# Swaps in a minibinder against a DUF507 domain-containing protein

The target was a DUF507 domain-containing protein from Candidatus Moranbacteria.

Target sequence, possibly a single domain: MNNQTQLQQTLIDELGLSTLPPEKQEELLVKMTEVVLKRIFVETMEKLSEADQEEYSKMIDANAAPEEVEKFLTEKIANYDEMVKKVVEDFKNSLKQSE

Starting binder: SPDAGLSPDERMARKLDRLDREADSGEIEGEFRRYLGWRLRQVAKKYGLKTEEDVKRALAPIVLSRFQ

A model of the two together, with the target as the first chain:
């Protein structure tokens, strides 16, 4: 069953994938999600001090609420929201480039 | 050409594999996997979802909405 949002459908169309079976589209959207999260994660760790990385790990291990983790990252990384936006935009542009 | 004869889904999968390798989490791959697990557990808890498949499908639009 295809449960894509309008934004996901727009992305699928822009990438030329709309003719694929819905199950294949969904698999690719899940993979895209994991890749962009990994890219954000790597950039985040590069900007955190070693001590802040340790605190971050403790929050994850303690199953902290997402809002608490986001607050921590925003406090420790200058312009965190802009960093995330840039990573996402660069990833989106890379998806659209002819290979 | 490495893309010769590939279907559109195979071409995109290869591109995603390349973008994943370029991200290269290296020595922190384990930490990324713990982070991803935590993120999926939070989605499962918030939406009452029981299968890994449902949780991954629910996470995608949350993250990809930032592609606007």
């Amino acid at each position: 069953m295809n449960n894509q949002t309008q934004l996901q459908q727009t992305l699928i169309d822009e990438l030329g994938l709309s003719t694929l079976p819905p199950e294949k589209q969904e698999e690719l959207l899940v993979k895209m999600t994991e890749v962009v999260l990994k890219r954000i994660f790597v950039e985040t760790m590069e900007k955190l001090s070693e001590a802040d990385q340790e605190e971050y790990s403790k929050m994850i291990d303690a199953n902290a609420a997402p809002e608490e983790v986001e607050k921590f990252l925003t406090e420790k990384i200058a312009n965190y929201d802009e960093m995330v936006k840039k990573v996402v935009e660069d990833f989106k542009n890379s998806l659209k480039q002819s290979e | 050409s490495p893309d010769a004869g590939l279907s559109p889904d195979e071409r995109m999968a290869r591109k995603l594999d390349r973008l994943d390798r370029e991200a290269d989490s290296g020595e922190i791959e384990g930490e990324f996997r713990r982070y991803l697990g935590w993120r999926l557990r939070q989605v499962a808890k918030k939406y009452g979802l029981k299968t890994e498949e449902d949780v991954k499908r629910a996470l995608a639009p949350i993250v990809l909405s930032r592609f606007q």

All structures and changes in binding described here were computed, not measured.

## E22L + E31H

Predicted binding was weaker with the binder swaps E22L + E31H than for the starting design. Binder position 22 still only grazed target R39, and H31 lay against target F41 as E31 had. Binder F67 lost its backbone hydrogen bond to target K92, but the swapped sites offered no clear explanation.

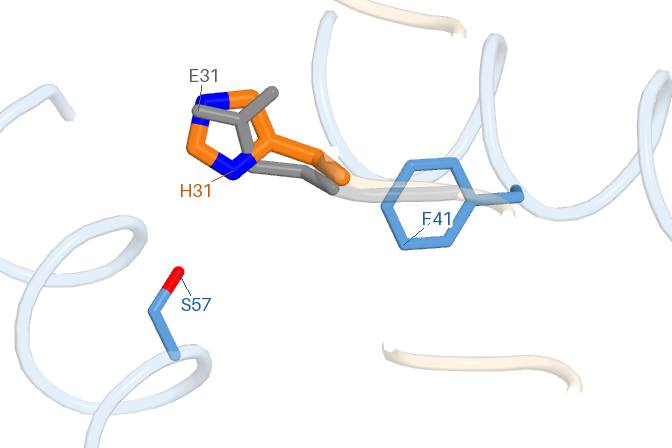
E31H beside target F41 and S57, with the old side chain gray, the new one orange and target residues blue. Here and below, any dashes link polar atoms that lie close in one sampled model; the text goes by what most predictions agree on, which may be fewer bonds.

## D20E + F32Y

D20E + F32Y left predicted binding about the same. Binder E20 kept target V35 but lost the salt bridge to K38. Binder Y32 retained target K38 and F41, exchanging contact with L37 for a possibly compensating hydrogen bond to the E34 backbone.

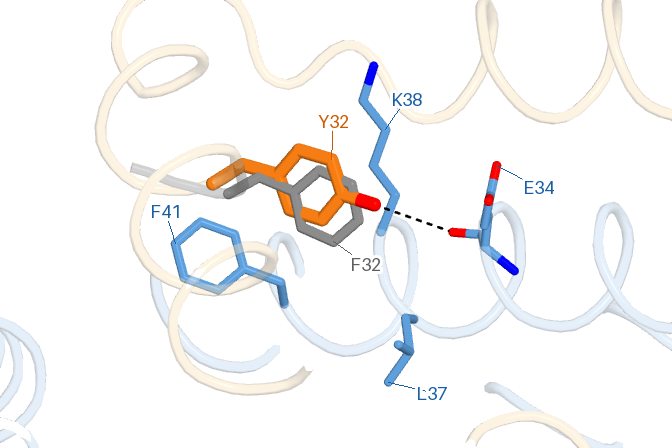
F32Y with target E34, L37, K38 and F41.

## D3E + R66H

Expected affinity was essentially unchanged by D3E + R66H. Either acid at binder position 3 only brushed target E99. Binder R66 had rested on target V84, whereas H66 just reached V88, suggesting that the V84 contact mattered little.

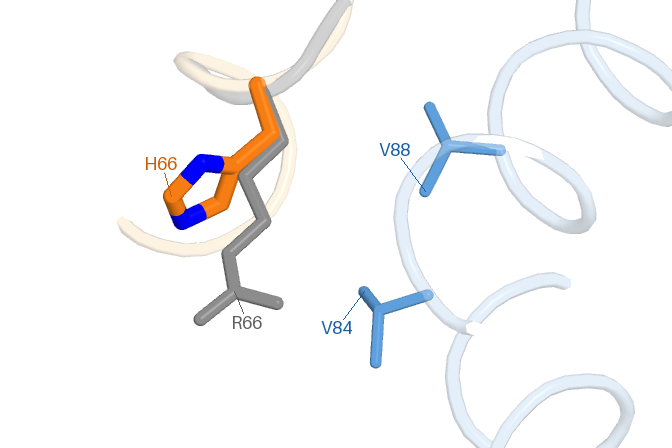
R66H with target V84 and V88.

## F32H + W38F

With F32H + W38F, predicted binding was much weaker. Binder F32 had covered target L37, K38 and F41, while binder W38 had sat among target I60, N63, P66 and V69 and hydrogen-bonded to the A64 backbone. Phenylalanine lacks tryptophan's ring NH and cannot make that bond. The new complex could not be modelled reliably, so its contacts remained unknown.

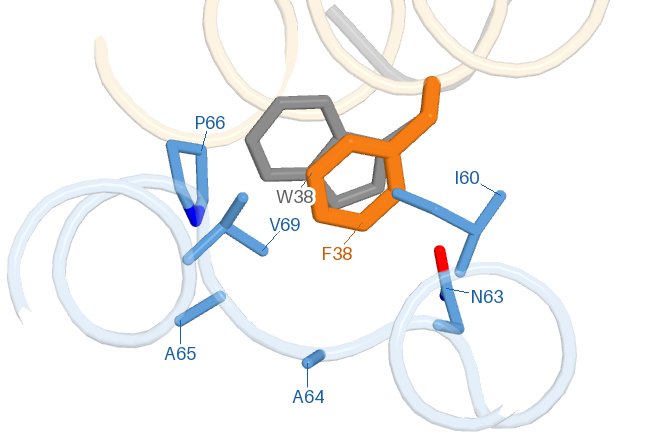
W38F with target I60, N63, A64, P66 and V69.

## D24V + Q42S

D24V + Q42S was expected to reduce affinity. Binder V24 made fuller contact with target K38 and V42 than D24 had. The shorter binder S42 kept target P66 but lost the hydrogen bond to N63, which bonded to binder R41 instead. Either swap could have been responsible.

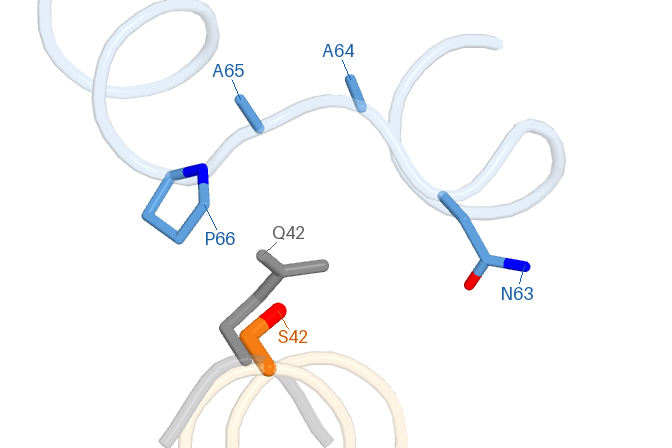
Q42S with target N63, A64, A65 and P66.

## D20E + F32H

The D20E + F32H design had weaker predicted binding. Binder E20 formed salt bridges with target K31 and K38, while binder H32 kept target K38 and F41 but lost L37. Because D20E had been tolerated alongside F32Y, histidine was the likelier cause. Tyrosine had also lost L37, but offered a larger ring and a new hydrogen bond.

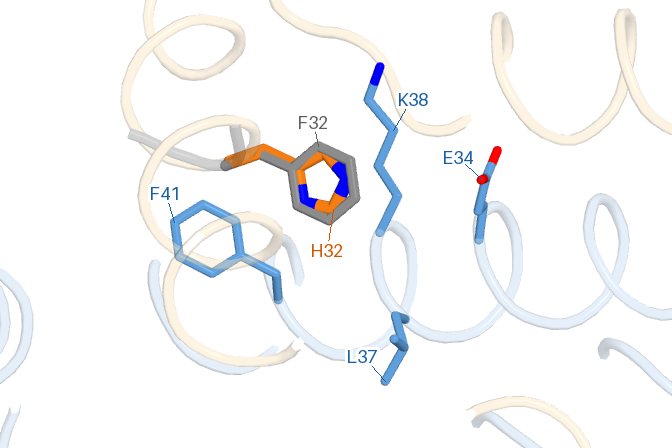
F32H with target E34, L37, K38 and F41.

## F32H + F67Y

F32H + F67Y was expected to reduce affinity greatly. Binder H32 again lost target L37. Binder F67 had nestled among target L11, V36, V88, F91 and K92, whereas Y67 lay against V84 alone, without the backbone hydrogen bond to K92. That largely nonpolar pocket may have been unable to accommodate a hydroxyl.

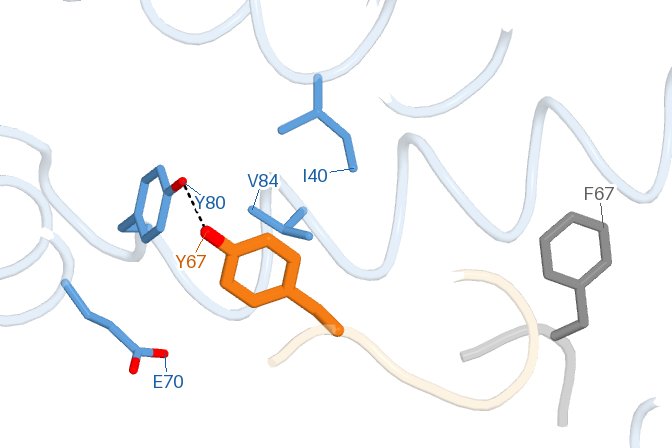
F67Y, with the old binder laid onto the new pose, near target I40, E70, Y80 and V84.

## L16M + W38M

Predicted binding weakened with L16M + W38M. The binder shifted, and its M16 met target E27, L28 and K31, abandoning M32, F91 and L95. Binder M38 kept target I60 and V69 but lost N63, P66 and the bond to A64. Both swaps preserved hydrophobicity, so shape probably mattered too.

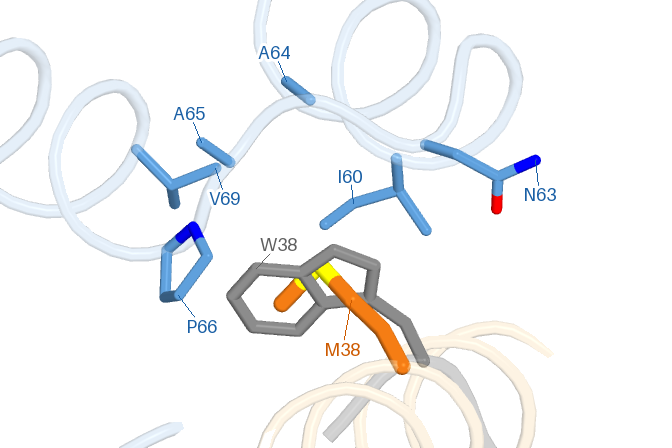
W38M with target I60, N63, A64, P66 and V69.

## L19A + L64Y

L19A + L64Y lowered expected affinity. Binder L19 had leaned on target F91 and S94 and made a backbone hydrogen bond to R39, whereas the small alanine made only glancing contacts. Binder position 64 moved from target L29 to L11, and binder F67 lost target F91. Thinner packing around F91 may have contributed.

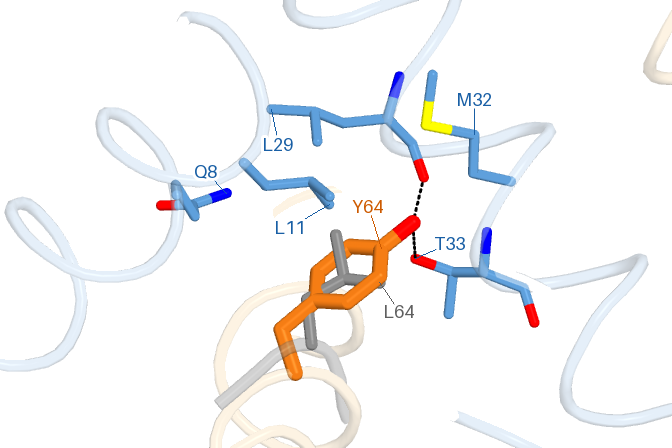
L64Y with target Q8, L11, L29, M32 and T33.

## F32Y + R57K

Predicted binding held roughly steady with F32Y + R57K. Binder Y32 again traded target L37 for a bond to the E34 backbone, and binder K57 preserved the salt bridge to target E26. Either positive side chain appeared adequate there.

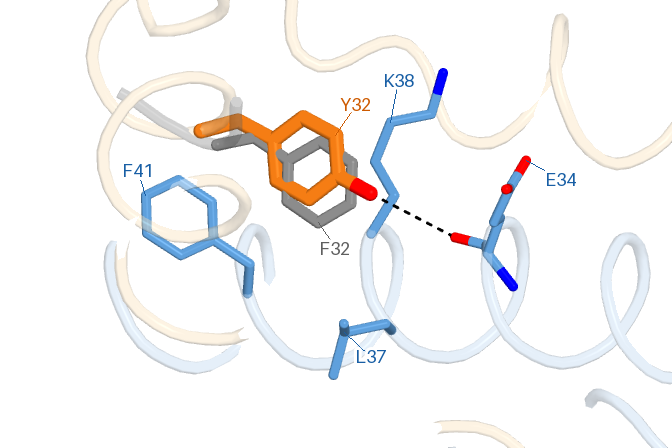
F32Y with target E34, L37, K38 and F41.

## D17S + F32L

For D17S + F32L, predicted binding was weaker. Binder S17 lost the salt bridge to target K31 and found no stable replacement. Binder L32 kept target K38 and F41 but not L37, and binder L19 lost target R39 and F91. The cost could have come from the missing charge, the missing ring or both.

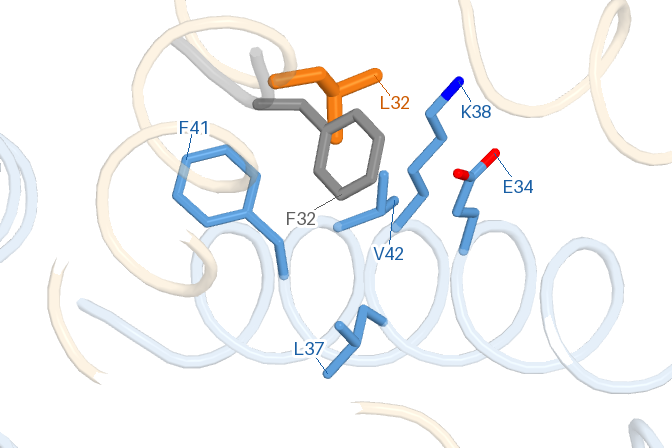
F32L with target E34, L37, K38, F41 and V42.

## F32L + Y35R

F32L + Y35R made predicted binding far weaker. Both binder rings had rested against target F41, so replacing them with a smaller side chain and a charged one plausibly undermined that hydrophobic patch. The modelled placement was too uncertain to confirm this.

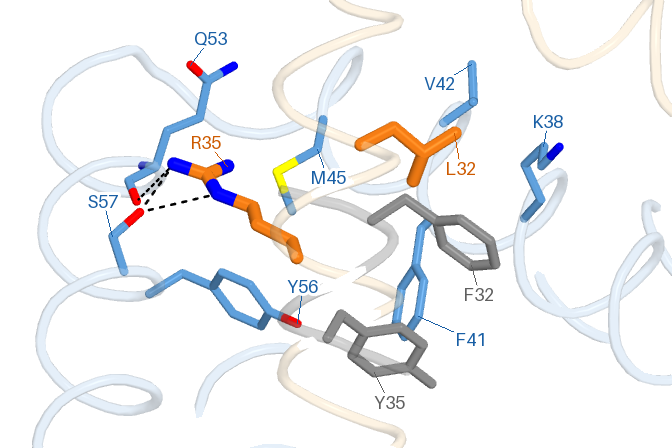
Y35R and F32L with target K38, F41, V42, M45 and Y56.

## R34N + R41Q

R34N + R41Q had no appreciable effect on expected affinity. Binder N34 replaced the salt bridge to target D61 with a hydrogen bond, and binder position 41 stayed in marginal contact with target N63. Neither positive charge seemed essential.

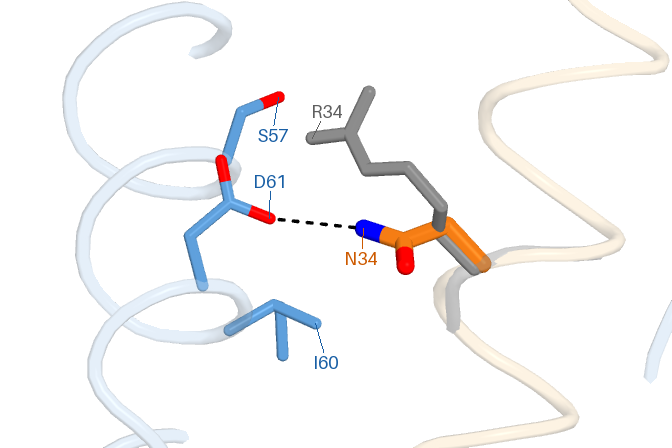
R34N with target S57, I60 and D61.

## L16K + D24Q

L16K + D24Q was expected to reduce affinity sharply. Binder position 16 left target K31, M32, F91 and L95 for L28 and a salt bridge with E27. The binder shifted, and its M12 lost target L15 and M32. Binder position 24 stayed peripheral, making a charge in a nonpolar site the more plausible cause.

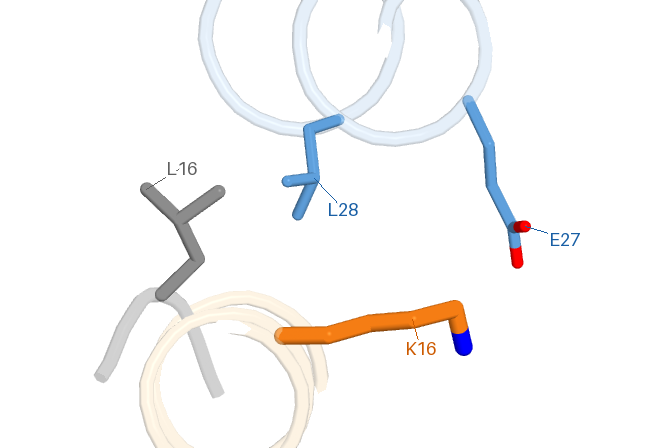
L16K, with the old binder laid onto the new pose, near target E27 and L28.

## D9L + P61R

Predicted binding was stronger with D9L + P61R, and this design replaced the starting binder as the current lead. Binder D9 had touched only target L20, whereas L9 also reached K24 and L28, plausibly a better match for that leucine-rich surface. Binder R61 kept target T5 but lost Q8. Neither swap was tested alone.

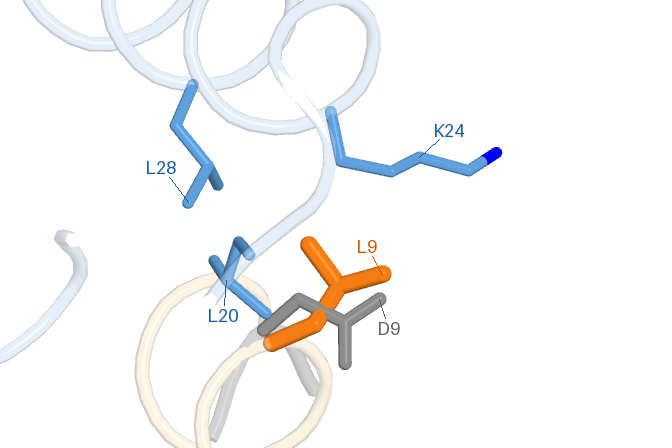
D9L with target L20, K24 and L28.

## R18S + K56L

Adding R18S + K56L to the current lead weakened predicted binding, and neither swap was kept. Binder position 18 had no persistent target contact before or after, and binder L56 sat on target V30 as K56 had. These contacts did not explain the result.

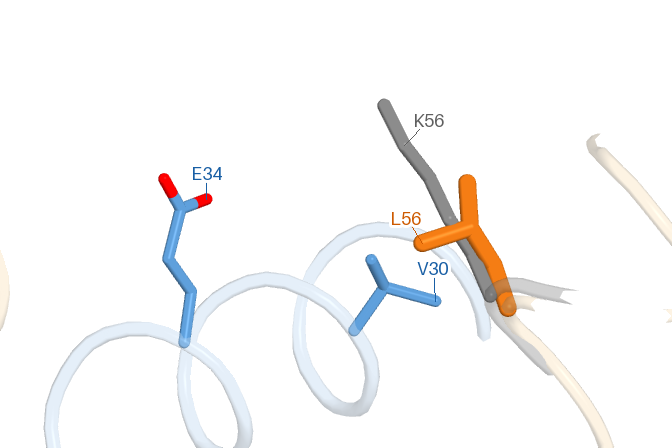
K56L with target V30 and E34.

## D24G + R61A

D24G + R61A was expected to enhance affinity over the current lead, and both swaps were kept. Binder D24 had lacked a stable partner, whereas G24 made a backbone hydrogen bond to target K38, perhaps because glycine let the loop adjust. Binder A61 gave up target T5 and only skimmed Q8. Binder D20 also gained a backbone bond to target K38, and binder R33 a salt bridge to target E34.

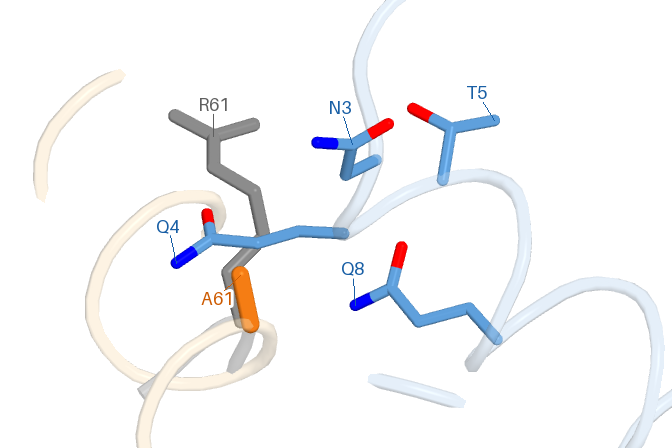
R61A with target N3, Q4, T5 and Q8.

## D9L + D24G + P61A

The best design overall carried these swaps relative to the start. Its predicted binding was far stronger, and its interface was modelled with confidence.

Final binder: SPDAGLSPLERMARKLDRLDREAGSGEIEGEFRRYLGWRLRQVAKKYGLKTEEDVKRALAAIVLSRFQ

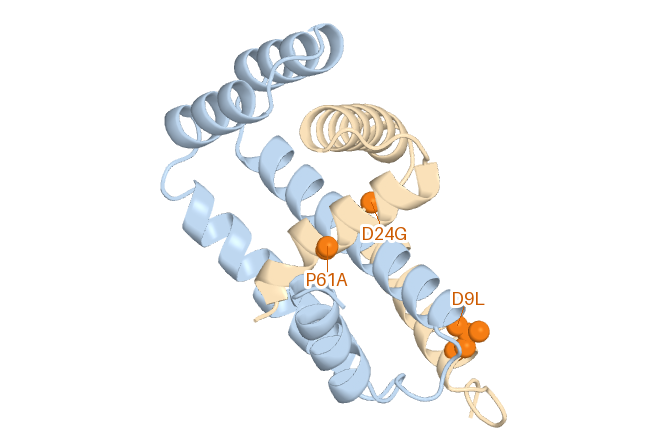
The final complex, with the target pale blue, the binder pale orange and the changes D9L, D24G and P61A as orange spheres.

The predictions favored well-fitted hydrophobic side chains on all three binder helices, although paired swaps left individual contributions uncertain. On the first helix, binder L9, M12, L16 and L19 covered a surface including target L20, L28, M32 and F91. On the second, binder F32 (or tyrosine) and Y35 met target F41, while binder W38 combined packing at target I60, P66 and V69 with a bond to the A64 backbone. On the third, binder F67 filled the pocket around target L11, V36, V88 and F91.

Around this core, the favored design placed an acid at binder position 20 near target K31 and K38, with glycine at binder position 24 and alanine at 61. Binder positions 3, 34, 41, 57 and 66 tolerated the polar swaps tried. The predictions disfavored designs with a positive charge at binder position 16 or 35, methionine at 16, alanine at 19, histidine or leucine at 32, a smaller side chain at 38, or tyrosine at 64 or 67.